Interviewer: The target is the bacterial lichenan-specific phosphotransferase enzyme IIA component: MEELEMQIMNIIVNAGDCKNHAYEALKKAKEKKYEEAEKEMELAEDAIARAHDYQTAMIQKEASGEKVEFSVLFVHAQDHLMTTMSEKNLIQEIIELRKSINC

The starting antibody Fv, numbered sequentially along each chain, is: VH: EVQLVESGGGLVQPGGSLRLSCAASGFTLLNYEMHWVRQAPGKGLEWVAYINAIAGRTSYADSVKGRFTISADTSKNTAYLQMNSLRAEDTAVYYCARFGYSSGSSGGSYLSPDGFYWGQGTLVTVSS VL: DIQMTQSPSSLSASVGDRVTITCRASQSRKYYLAWYQQKPGKAPKLLIYSADKLASGVPSRFSGSRSGTDFTLTISSLQPEDFATYYCQQMYPRSSTFGQGTKVEIK

Computed backbone of the complex, before any changes:
Amino acid sequence: MEELEMQIMNIIVNAGDCKNHAYEALKKAKEKKYEEAEKEMELAEDAIARAHDYQTAMIQKEASGEKVEFSVLFVHAQDHLMTTMSEKNLIQEIIELRKSINC
Amino acid sequence: EVQLVESGGGLVQPGGSLRLSCAASGFTLLNYEMHWVRQAPGKGLEWVAYINAIAGRTSYADSVKGRFTISADTSKNTAYLQMNSLRAEDTAVYYCARFGYSSGSSGGSYLSPDGFYWGQGTLVTVSS
Amino acid sequence: DIQMTQSPSSLSASVGDRVTITCRASQSRKYYLAWYQQKPGKAPKLLIYSADKLASGVPSRFSGSRSGTDFTLTISSLQPEDFATYYCQQMYPRSSTFGQGTKVEIK
Repeated sequence: MEELEMQIMNIIVNAGDCKNHAYEALKKAKEKKYEEAEKEMELAEDAIARAHDYQTAMIQKEASGEKVEFSVLFVHAQDHLMTTMSEKNLIQEIIELRKSINC
Repeated sequence: EVQLVESGGGLVQPGGSLRLSCAASGFTLLNYEMHWVRQAPGKGLEWVAYINAIAGRTSYADSVKGRFTISADTSKNTAYLQMNSLRAEDTAVYYCARFGYSSGSSGGSYLSPDGFYWGQGTLVTVSS
Repeated sequence: DIQMTQSPSSLSASVGDRVTITCRASQSRKYYLAWYQQKPGKAPKLLIYSADKLASGVPSRFSGSRSGTDFTLTISSLQPEDFATYYCQQMYPRSSTFGQGTKVEIK
């Protein structure tokens, strides 16, 4: 598998892992299981950090003057990463809100 | 049958260089984050270096920055630690390890016991 | 500047004793902590992952717990094979830190 394809697939997989953990955290928070929700959010943070590392590798390649080839899958990976980051951040705020009103 | 086998240890003079190898079997090394950890005789464990080969990402302990380089050769399923400007303080058993996370497969996590593996170590002695 | 403080550095105990070892992390990662047992000449063996989860094949006399930034390994009834050195490990993205170790010796 080419280096770029591996990076693209790793963005998709790790962004998906982040999204899954973030929504599981929200589910736990709805059940008032806040310690379990915190655990899921830590896992989400690790997954998105890894997804970002693969994106950073592609950005650094382009910044060094190398041509980064576009594809539909590449665009999908970026879209998936960005929407997942937004969902994770909003879920974190929702969890904090639920904690503050249920204390 | 996941195995990590270190090699390349030995006696070297201060200021010298040595390259350690970590041959992986039972898994594809490229798909995992790999680490080196060392242990000086009679002392505790010290984390040394990290690599994510797909992301091209490396990290080093402050004690070895600028002197040690971690790398991977995916065609040989092997990670390496290039050690330059060696000092007496670098004398240790060097382990390669996997700490429960994969770069490209599901279920990889620091929180999974299935992902923790250590080699048996290779001794590096830095002495004049 | 991440620090792991492990205590005690050594202890003496008898078979059947309850043993408690503590690690404190300078930066909190509540669920990325592992405990290892190491015997002379051997690689570390995983005991506890995720702060309080028992690794496969590890006897139930071992347990882990967390209170804030303090992490505890407990051996409920020490056995002859438990005389070893124990380490905590805090895992971070792209790095890791070990406690200084605790040597458990026969009294």

Designer: All structures and outcomes here are a model's predictions, plausible but unverified by measurement.

Interviewer: What comes of A to G at heavy-chain position 55, with R to F at light-chain 94?

Designer: A55 rests against target D53 and Y54, and R94 forms a salt bridge with D53. The modelled interaction gets far weaker, leaving no reliable pose. Lost packing, lost charge pairing or both may be responsible.

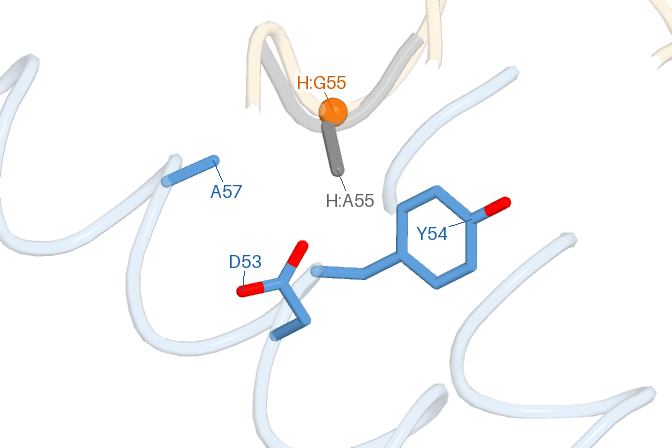
Heavy-chain A to G at 55 near target D53, Y54 and A57, with the old side chain gray, the new orange and the target blue. Throughout, dashed lines are the polar contacts of just the one model drawn; only those that persist from model to model count as bonds in the text.

Interviewer: And light-chain R to K at 29, with Y to R at 31?

Designer: R29 pairs with target D46, while Y31 touches target E35, K39 and E42. The calculation strongly disfavors this mutant and cannot place it confidently. Positive charge alone apparently cannot replace these particular shapes.

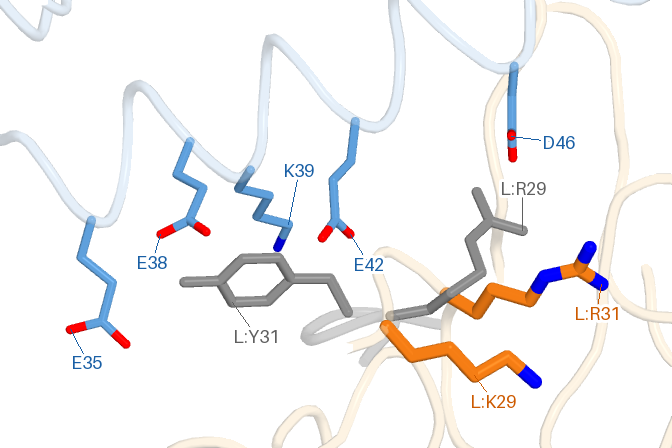
Light-chain R to K at 29 and Y to R at 31, overlaid on the earlier pose near target E35, E42 and D46.

Interviewer: Heavy-chain A to Y at 55, with light-chain K to R at 30?

Designer: A55 meets target D53 and Y54; K30 bridges to target E38. The predicted interaction is much weaker, with no dependable pose. Either larger side chain might fit poorly.

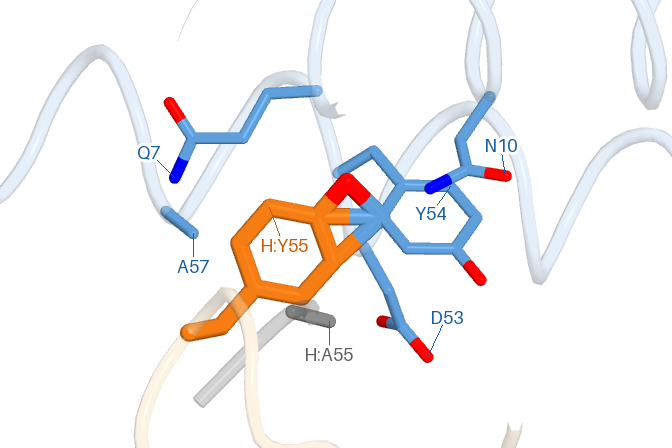
Heavy-chain A to Y at 55, near target D53 and Y54.

Interviewer: What about heavy-chain R to K at 57 and light-chain R to G at 94?

Designer: Both arginines pair with target D53. The calculation heavily disfavors the swaps. No trustworthy pose emerges, suggesting that a lysine cannot stand in for both.

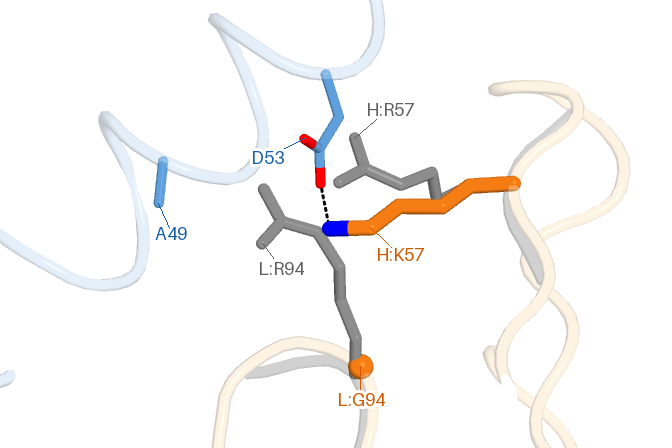
Heavy-chain R to K at 57 and light-chain R to G at 94, near target A49 and D53.

Interviewer: Heavy-chain Y to K at 110, with light-chain S to G at 50?

Designer: Y110 grazes target D46 and R50, and S50 hydrogen-bonds to target K39. The modelled interaction gets stronger, so this mutant replaces the start as our reference. K110 has no steady partner and G50 only brushes K39, so contacts don't explain the gain.

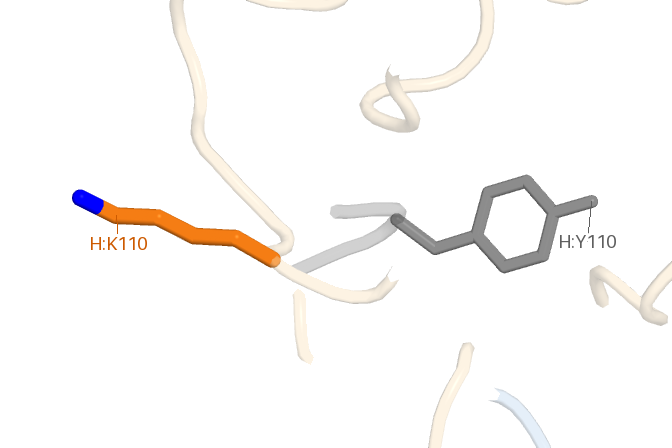
Heavy-chain Y to K at 110, with the old binder overlaid on the new pose.

Interviewer: How do heavy-chain L to G at 30 and light-chain R to L at 29 fare?

Designer: L30 lies against target M6, and R29 pairs with target D46. The modelled interaction weakens sharply, and the pose is uncertain. The swaps probably sacrifice both hydrophobic contact and charge pairing.

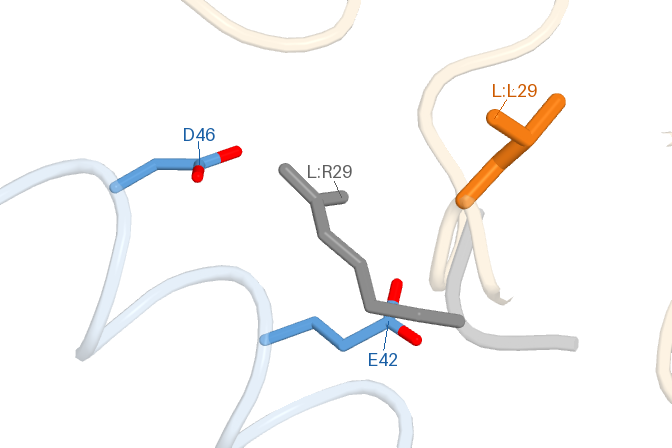
Light-chain R to L at 29, overlaid on the earlier pose near target E42 and D46.

Interviewer: Heavy-chain A to L at 55, with light-chain R to N at 94?

Designer: Both original residues contact target D53, and A55 also meets target Y54. The mutant is disfavored by the calculation. L55 keeps alanine's partners, but N94 finds none, and backbone hydrogen bonds to target Q7 and E42 disappear elsewhere. The missing salt bridge may contribute.

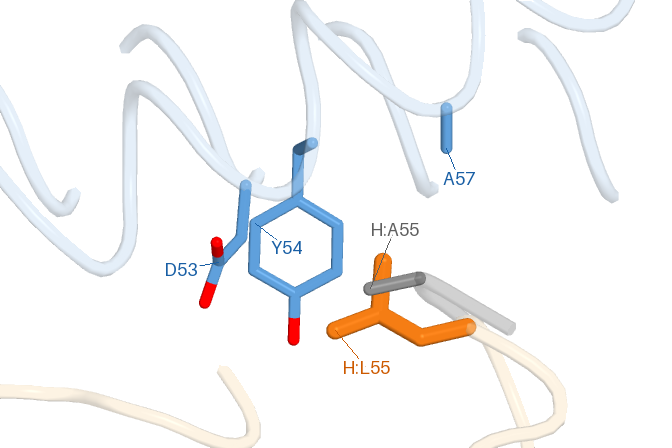
Heavy-chain A to L at 55, near target D53, Y54 and A57.

Interviewer: And heavy-chain I to G at 54, with Y to K at 101?

Designer: I54 nestles against target M6, Q7 and Y54, and Y101 against target R50. The calculation favors this mutant, which becomes the reference. G54 retains a backbone hydrogen bond to Q7, while K101 sits near the like-charged R50. Heavy-chain S109 gains contacts with target L43 and D46, though light-chain R29 loses its bridge. Loop rearrangement may help, but the contacts give no clear explanation.

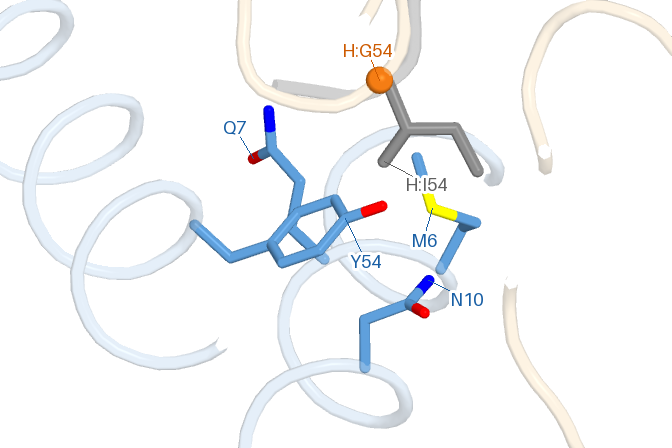
Heavy-chain I to G at 54, near target M6, Q7 and Y54.

Interviewer: Heavy-chain G to N at 108, with light-chain R to T at 94?

Designer: G108's backbone hydrogen-bonds to target D17, and R94 bridges to target D53. The predicted interaction becomes far weaker. N108's backbone bonds to target R50 instead, and T94 has no lasting contact. A redirected loop or the lost charge could explain it.

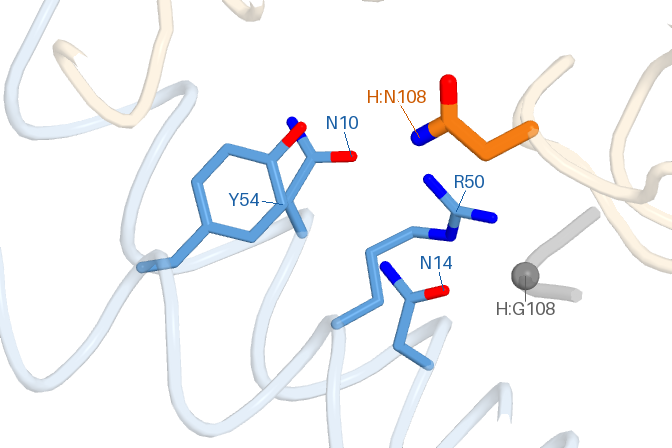
Heavy-chain G to N at 108 near target N14 and R50, with the old binder overlaid on the new pose.

Interviewer: Suppose heavy-chain 101 goes from K back to Y, with light-chain R to Y at 94?

Designer: K101 neighbors target R50, and R94 pairs with target D53. The modelled interaction gets weaker. Y101 regains its R50 packing, and Y94 touches and hydrogen-bonds to D53, hinting that a neutral partner serves this aspartate less well than arginine.

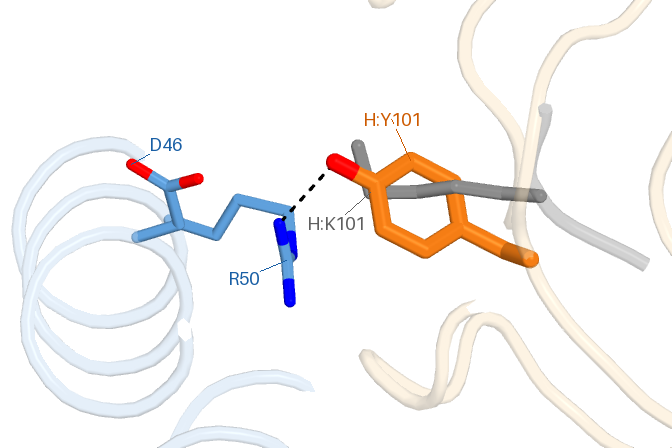
Heavy-chain K to Y at 101, near target D46 and R50.

Interviewer: Heavy-chain K to N at 101, with S to P at 109?

Designer: K101 is near target R50; S109 bonds to target L43's backbone and touches D46 and A47. The calculation disfavors the pair. N101 lacks a steady contact, and P109 leans on R50. Proline may constrain the loop awkwardly.

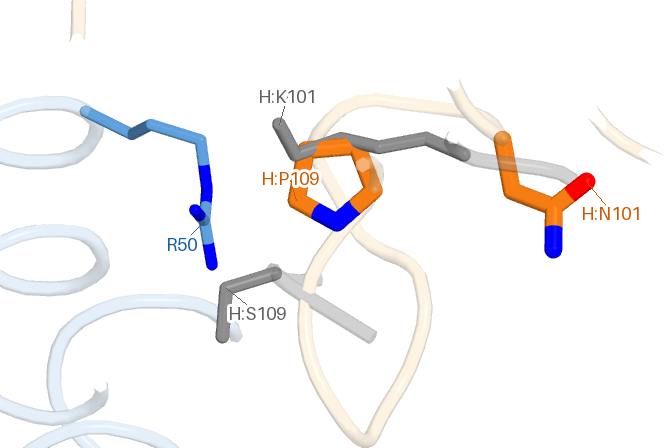
Heavy-chain K to N at 101 and S to P at 109 near target R50, with the old binder overlaid on the new pose.

Interviewer: What of heavy-chain G to Y at 54, with S to K at 109?

Designer: G54's backbone bonds to target Q7, while S109 meets target L43, D46 and A47. Predicted binding is much weaker, without a credible pose. Added bulk at either site may be hard to accommodate.

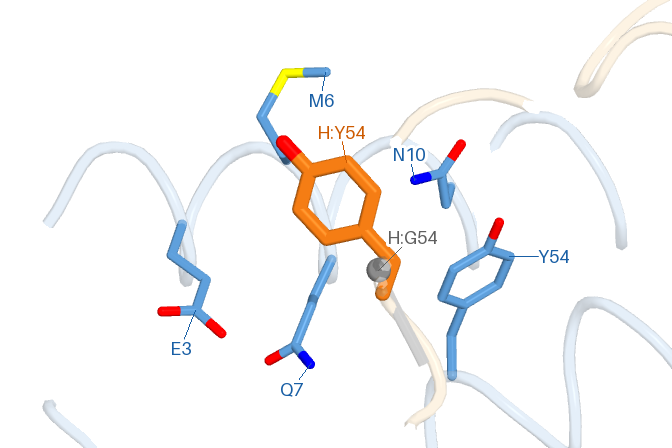
Heavy-chain G to Y at 54, near target M6, Q7 and Y54.

Interviewer: Heavy-chain S to Y at 105, with S to P at 109?

Designer: S105 skims target N10 and V13, and S109 contacts target L43, D46 and A47. This mutant is strongly disfavored by the calculation, and its placement is unresolved. Proline is again a suspect, though never tested alone.

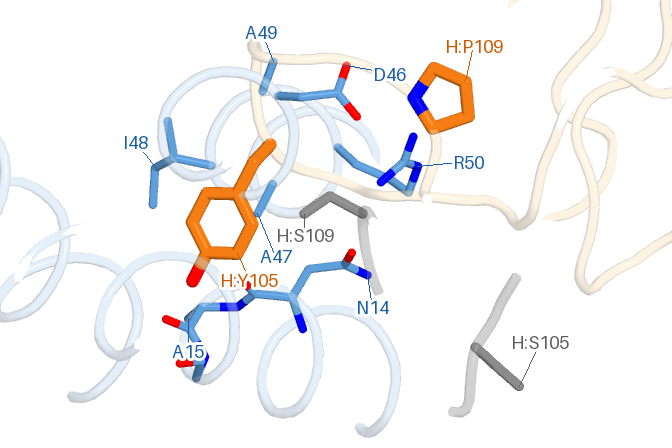
Heavy-chain S to Y at 105 and S to P at 109, overlaid on the earlier pose near target N14, D46 and R50.

Interviewer: And heavy-chain S to Y at 106, with light-chain K to N at 30?

Designer: S106 just reaches target V13; K30 bridges to target E38 and bonds through its backbone to E42. The modelled interaction weakens greatly. The pose shifts, with Y106 against target M9 and V13 and N30 scarcely reaching E42. The new packing probably cannot offset the lost polar contacts.

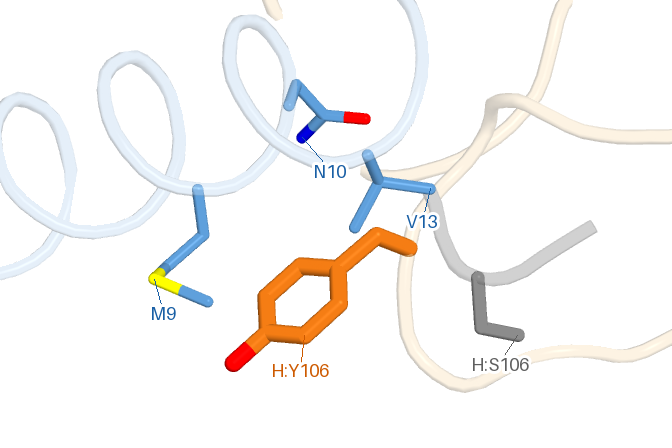
Heavy-chain S to Y at 106, near target M9, N10 and V13.

Interviewer: Heavy-chain Y to D at 50, with light-chain Y to W at 31?

Designer: Y50 brushes target D53; Y31 hydrogen-bonds to target E35 and lies along E38, K39 and E42. The result is a weaker modelled interaction. W31 keeps the packing but not the E35 bonds, and D50 has no stable partner. The pose moves, breaking heavy-chain links to target Q7, R50 and Y54. Repulsion from target D53 may contribute.

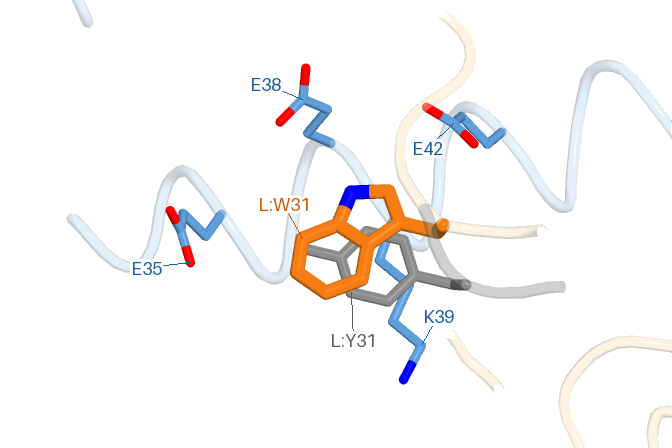
Light-chain Y to W at 31, near target E35, E38, K39 and E42.

Interviewer: Light-chain Y to F at 32, with P to V at 93?

Designer: Y32 covers target E42, L43 and D46, while P93 grazes D46. The modelled interaction gets stronger, making this the reference. F32 keeps the same partners, V93 reaches target A49, and light-chain R29 regains D46, although heavy-chain S109 loses its contacts. The tyrosine hydroxyl seems dispensable and valine's packing may help, but neither swap is isolated.

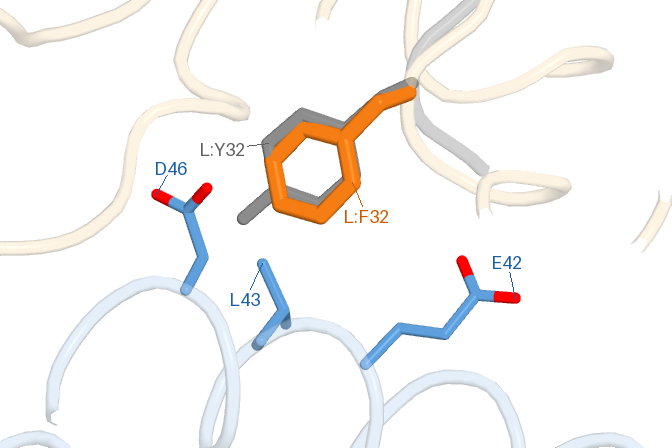
Light-chain Y to F at 32, near target E42, L43 and D46.

Interviewer: Which design comes out best overall?

Designer: That mutant, strongly favored over the start, with a moderately confident predicted interface: VH: EVQLVESGGGLVQPGGSLRLSCAASGFTLLNYEMHWVRQAPGKGLEWVAYINAGAGRTSYADSVKGRFTISADTSKNTAYLQMNSLRAEDTAVYYCARFGKSSGSSGGSKLSPDGFYWGQGTLVTVSS VL: DIQMTQSPSSLSASVGDRVTITCRASQSRKYFLAWYQQKPGKAPKLLIYGADKLASGVPSRFSGSRSGTDFTLTISSLQPEDFATYYCQQMYVRSSTFGQGTKVEIK

It carries heavy-chain G54, K101 and K110, and light-chain F32, G50 and V93.

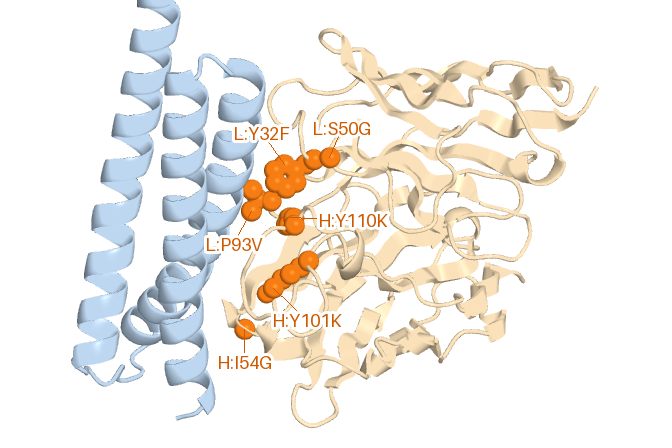
The final complex, with the target pale blue, the binder pale orange and changed side chains as orange spheres.

Interviewer: So what does this target want from a binder?

Designer: The predictions favor positive side chains facing its acidic helical surface: heavy-chain R57 and light-chain R94 at target D53, and light-chain R29, K30 and R66 at target D46, E38 and E35, respectively.

They also favor aromatic rings at light-chain 31 and 32, along target K39, E42 and L43, and modest nonpolar groups elsewhere: light-chain V93 on target A49, and heavy-chain L30, A55 and L111 on target M6, Y54 and L43. Heavy-chain N52 and the G54 backbone supply hydrogen bonds to target Y54 and Q7.

The calculation disfavors mutants that replace light-chain R29, K30, Y31 or R94, resize heavy-chain A55, or put proline or lysine at heavy-chain 109. Because the swaps all come in pairs, each single-position preference remains an inference.